Researcher: The target is a putative phosphatidylcholine transfer protein from Schistosoma. Its site spans strands, helices and loops, mixing hydrophobic and charged side chains.

Target sequence: MEIFKLGEVGPPKDDDFHRFKNFVKDETNWKRRHKKKNVEVFTRSTLHTNMKMIKVVAIFPDVSSHVIYDMLHDNNYRSSWDNTMRESTEICRITWNCYIEHFGCRFQYILTFVVRAPFAFANRDFVLLRAWQPYEHEYIIFNRSVFHKKVPPRSEYVRALTFITGYVITALSPVSCQLMYLTQNDPRE

Starting design, a 66-residue minibinder with two helices: MSREDSRERLQLVLSYMQLFQLQVGIDRAATGSDSDEAYDRAIDFVIELLFAEIDELEERERRRRR

Modeller: Every structure and effect on binding described here comes from computation rather than measurement. Each trial edits the best design so far, the incumbent.

Researcher: What happens with Gln11→Val, Val24→Glu and Ile43→Glu?

Modeller: Gln11 touches target Ser80 and Trp81, Val24 has no steady partner, and Ile43 rests against target Thr43 and Lys52. The trio is predicted to weaken binding. No reliable pose emerges; burying a charge at position 43 may hurt, but no edit is isolated.

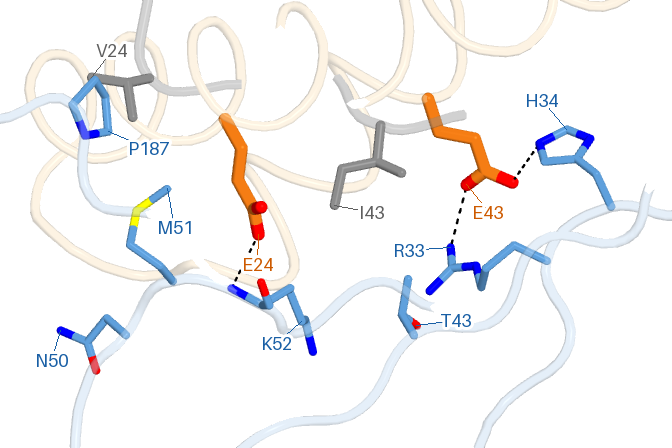
Ile43→Glu and Val24→Glu near target Thr43, Met51 and Lys52, with old side chains gray, new ones orange and target residues blue. Throughout, dashed lines are the polar contacts of just the one model drawn; a bond that most other predictions lack is treated as absent in the text.

Researcher: And Arg9→Tyr, Met17→Leu and Asp34→Ala?

Modeller: Arg9 forms a salt bridge with target Asp62, Met17 meets target Tyr181, and Asp34 makes no lasting contact. This variant is inferior by the score. Its placement is uncertain, so contacts cannot explain why.

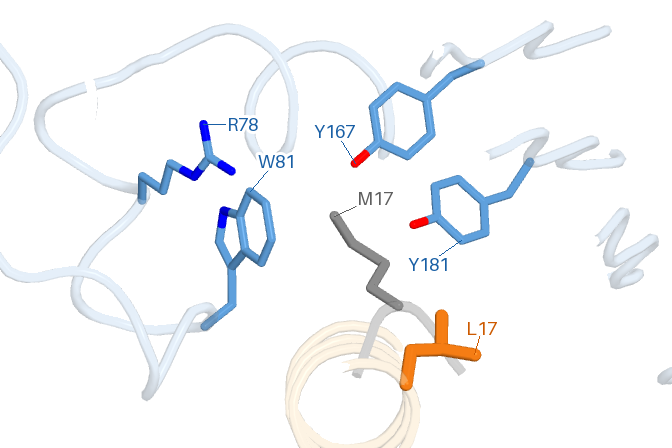
Met17→Leu, overlaid on the earlier pose, near target Tyr167 and Tyr181.

Researcher: What about Gln23→Met alone?

Modeller: Gln23 has no regular target partner. The edit comes out behind in the prediction, again without a dependable pose to interpret.

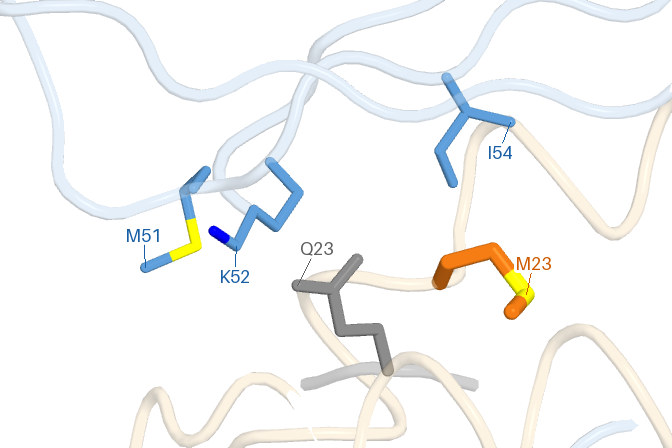
Gln23→Met near target Met51, Lys52 and Ile54.

Researcher: How does Gln18→Arg fare?

Modeller: Gln18, on the first helix, only grazes target Thr84. The modelled interface improves, making this the incumbent. Arg18 forms a salt bridge with target Asp82, hydrogen-bonds to Thr84 and lies against Phe103, apparently outweighing repulsion from target Arg78.

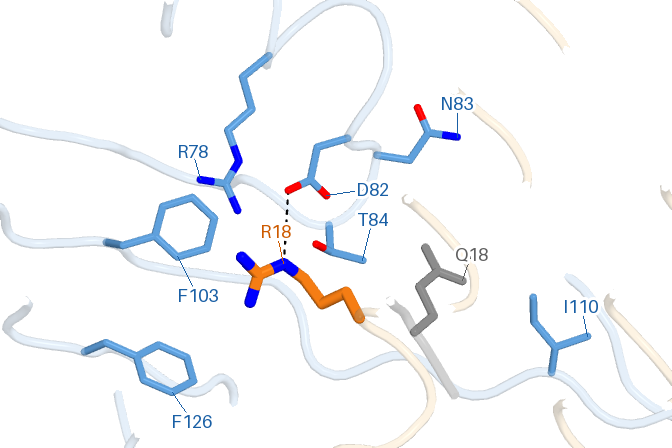
Gln18→Arg among target Arg78, Asp82, Thr84 and Phe103.

Researcher: Next, Ser15→Arg, Met17→Phe and Gln21→Glu?

Modeller: Ser15 hydrogen-bonds to target Trp81's backbone, Met17 touches target Val56 and Tyr181, and Gln21 meets target Asn185. The set is predicted to strengthen binding and is kept. Arg15 leans on Trp81, Phe17 adds target Tyr167 and Leu179, and Glu21 hydrogen-bonds to Tyr181 and adds target Thr183. Fuller packing against the strands may help, though the credit cannot be divided.

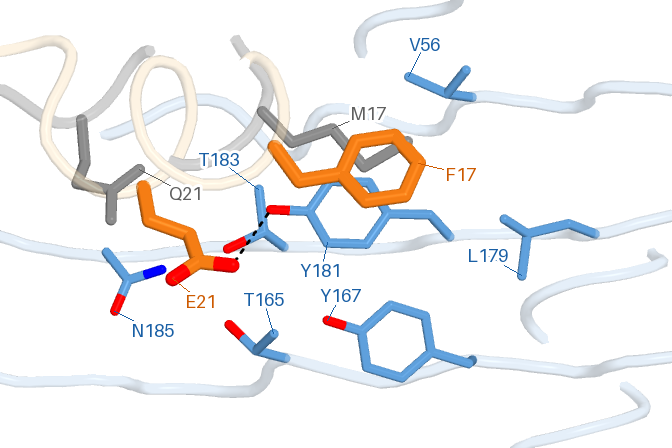
Met17→Phe and Gln21→Glu beside target Tyr167, Leu179, Tyr181 and Asn185.

Researcher: What of Ser6→Ala, Arg18→Lys and Asp36→Glu?

Modeller: Ser6 brushes target Asp62 and Val63, Arg18 engages target Asp82 and Thr84, and Asp36 lacks a steady contact. The modelled interface deteriorates sharply. Ala6 loses touch, Glu36 pairs with target Lys52, and Lys18 keeps the Asp82 bridge without the Thr84 hydrogen bond. Arginine's branched tip may serve both partners better, but the other edits could contribute.

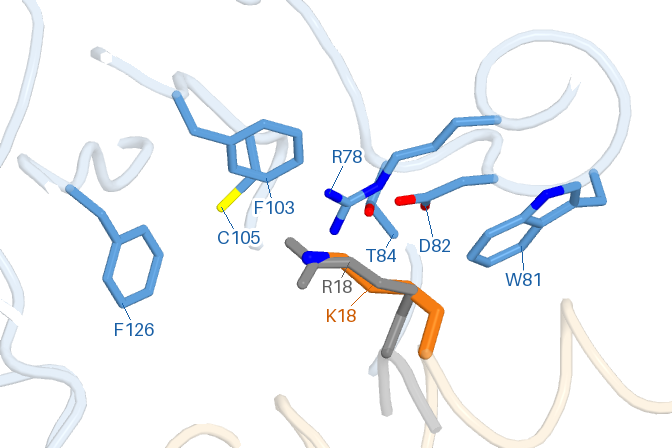
Arg18→Lys near target Trp81, Asp82 and Thr84.

Researcher: And Leu50→Ala, on the second helix?

Modeller: Leu50 makes no consistent target contact. Alanine comes out far behind in the prediction. It has no partner either, but the pose shifts and binder Phe17 loses target Tyr167 and Leu179. Leucine's bulk probably supports the binder's own packing.

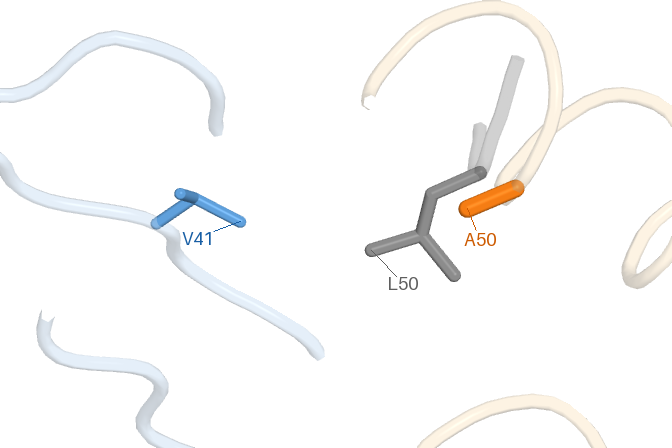
Leu50→Ala with target Val41.

Researcher: What does Glu58→Asp do?

Modeller: In this incumbent, Glu58 has no steady partner. The edit is inferior by the score, although Asp58 forms a salt bridge with target Lys37. The contacts don't explain that; aspartate's lower helix propensity might.

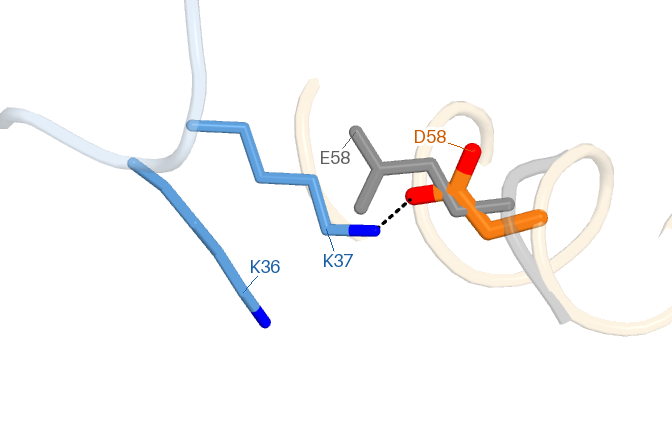
Glu58→Asp beside target Lys36 and Lys37.

Researcher: How about Tyr39→His?

Modeller: Tyr39, on the second helix, lies against target Met51 and Lys52, hydrogen-bonding to the latter's backbone. Histidine is predicted to strengthen binding greatly and is carried forward. It bonds to target Asn50's backbone and nestles against Asn50 and Met51, while binder Arg28 gains target Asp186 and Arg188. The smaller ring may let the binder seat better.

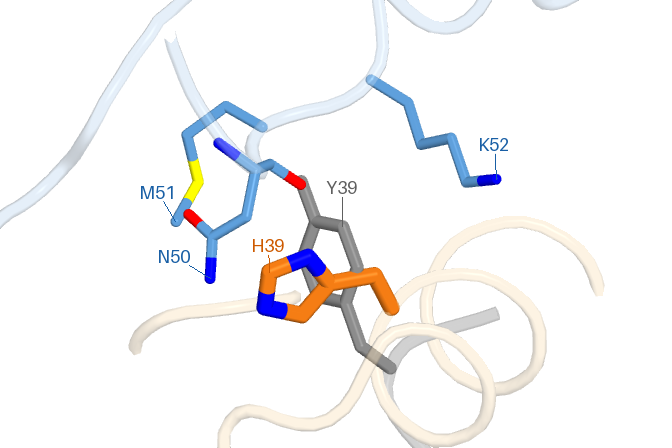
Tyr39→His beside target Asn50, Met51 and Lys52.

Researcher: And Arg9→Gln?

Modeller: Arg9 now rests on target Phe60. The prediction is essentially unchanged, so the incumbent stays. Gln9 only skims target Val39 and Phe60, suggesting that arginine's contact adds little.

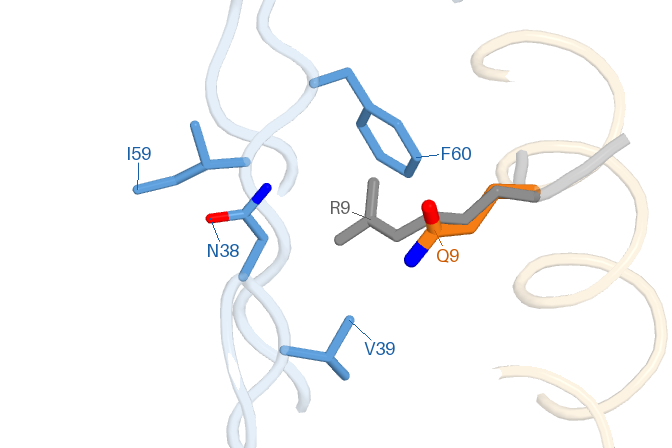
Arg9→Gln near target Val39 and Phe60.

Researcher: What comes of Leu19→Tyr?

Modeller: Leu19 touches target Ile110 and Val114. The variant is about level by the score and is not adopted. Tyr19 keeps Ile110, meets target Thr84 and hydrogen-bonds to Asn83, but binder Ile26 and Arg28 lose contacts, perhaps cancelling the gain.

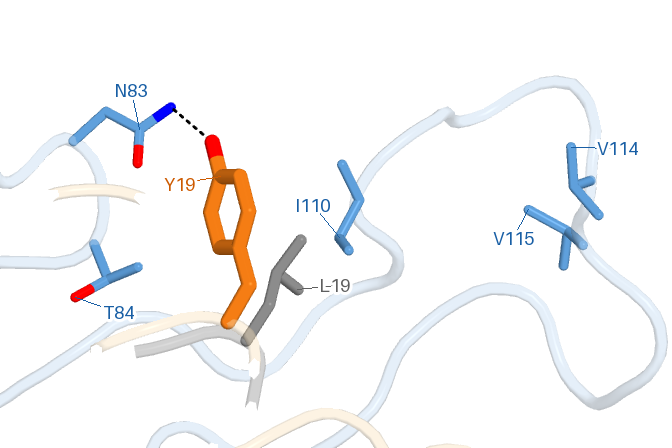
Leu19→Tyr near target Asn83, Thr84 and Ile110.

Researcher: And the charge reversal Arg41→Glu?

Modeller: Arg41, on the second helix, has no stable target contact. The edit is predicted to weaken binding. Glu41 has none either, so direct contacts leave the cause open.

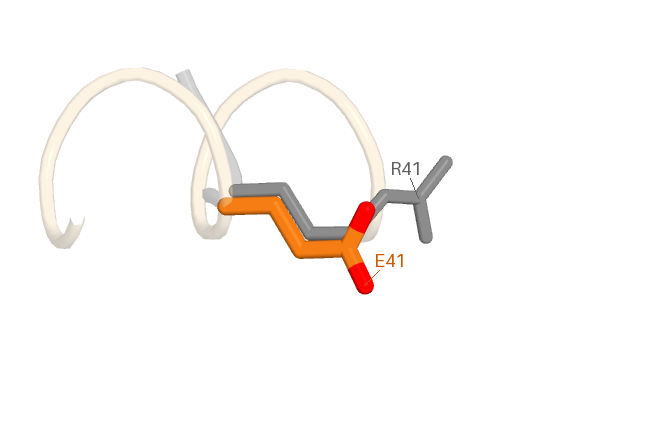
Arg41→Glu, with no target residue close enough to draw.

Researcher: What if Leu19→Tyr comes with Val13→Ile and Ile54→Leu?

Modeller: Val13 sits on target Phe60, Leu19 on target Ile110 and Val114, and binder Ile54 grazes target Val39. The combination comes out ahead in the prediction and becomes the incumbent. Ile13 retains Phe60, Tyr19 keeps Ile110 and hydrogen-bonds to target Asn83, and Leu54 brushes target Lys37 and Val39. Since Tyr19 alone is neutral, one or both companions probably matter, possibly in concert with it.

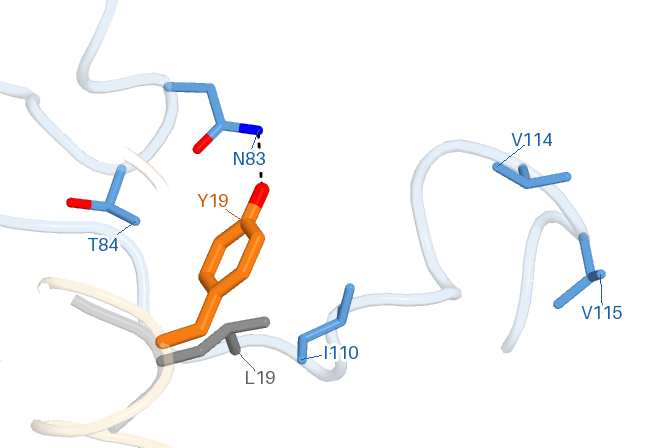
Leu19→Tyr with target Asn83, Ile110 and Val114.

Researcher: What about the reversion Arg15→Ser?

Modeller: Arg15 now bonds to target Trp81's backbone and touches Asn83. Predicted binding hardly moves, and arginine stays. Ser15 has only glancing contact with Trp81, so a long side chain seems dispensable here.

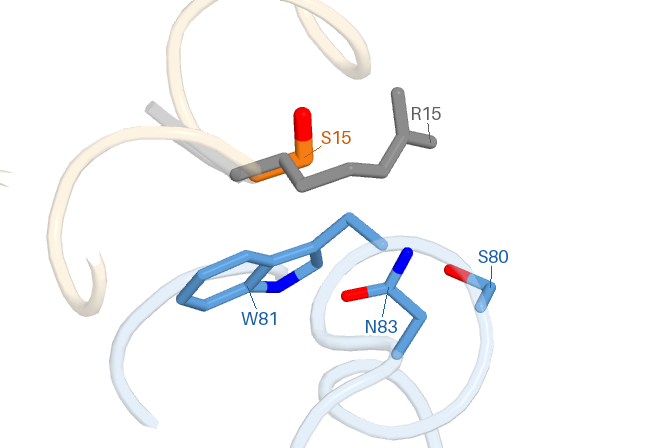
Arg15→Ser near target Trp81 and Asn83.

Researcher: How do Tyr16→Ala, Phe20→Ile and Phe51→Lys fare?

Modeller: Tyr16 skims target Ile110; Phe20 covers target Val41, Ile54 and Val56; Phe51 lies across target His34, Lys36, Val39 and Val41. The result is far inferior by the score. Ala16 loses contact, Ile20 keeps only target Ile54, and Lys51 only His34. Lost aromatic packing on the strands is a likely cause, though no single edit can be blamed.

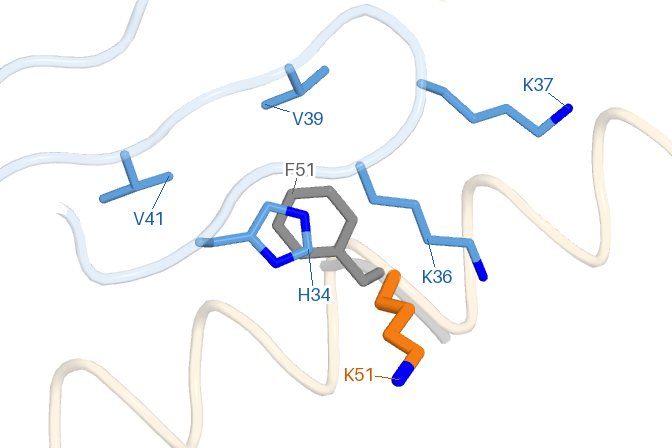
Phe51→Lys beside target His34, Lys36, Val39 and Val41.

Researcher: And Arg15→Ser with Gly25→Thr and Ala29→Lys?

Modeller: Arg15 contacts target Trp81 and Asn83, Gly25 just reaches target Phe107 and Pro187, and Ala29 sits against target Phe121. The modelled interface deteriorates greatly. Ser15 grazes Trp81, Thr25 presses on Phe107, Phe121 and Pro187, and Lys29 adds target Phe119 and Ala120's backbone. Because Ser15 alone is neutral, crowding at position 25, 29 or both is plausible, despite the added contacts.

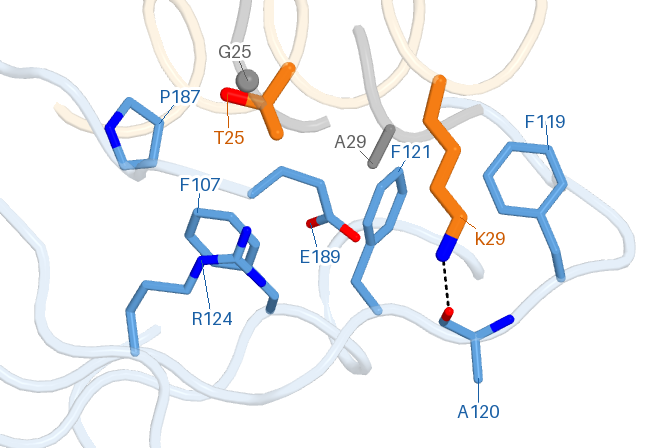
Gly25→Thr and Ala29→Lys near target Phe107, Phe119, Phe121 and Pro187.

Researcher: Which design is best overall?

Modeller: The one carrying Val13→Ile, Ser15→Arg, Met17→Phe, Gln18→Arg, Leu19→Tyr, Gln21→Glu, Tyr39→His and Ile54→Leu. It is far superior to the start by the score, with a confidently predicted interface.

Final sequence: MSREDSRERLQLILRYFRYFELQVGIDRAATGSDSDEAHDRAIDFVIELLFAELDELEERERRRRR

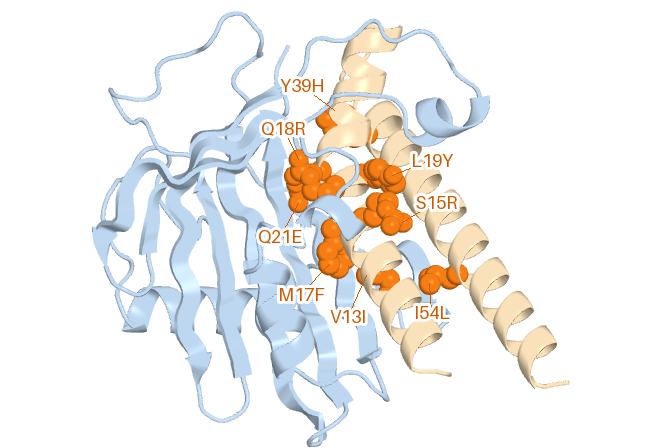
The final complex, with the target pale blue, the binder pale orange and changed side chains as orange spheres.

Researcher: So what does this target want from a binder?

Modeller: The predictions favor a hydrophobic core, with binder Phe17, Phe20 and Phe51 against the target's strands and Leu10 and Leu14 against its helices. They also favor well-placed polar groups: Arg18 reaching target Asp82 and Thr84, and a compact His39 beside target Asn50. Those two have support from single edits, whereas the phenylalanines and Glu21 are tested only in groups. On the second helix, acidic Asp40, Asp44 and Asp55 meet the target's basic residues, though no trial probes them.

Binder positions 9 and 15 tolerate the smaller polar residues tried. The predictions argue against trimming Leu50, shortening Glu58, reversing Arg41's charge or putting methionine at 23, even though those residues lack steady contacts when edited. More tentatively, they favor keeping position 43 hydrophobic and positions 25 and 29 small.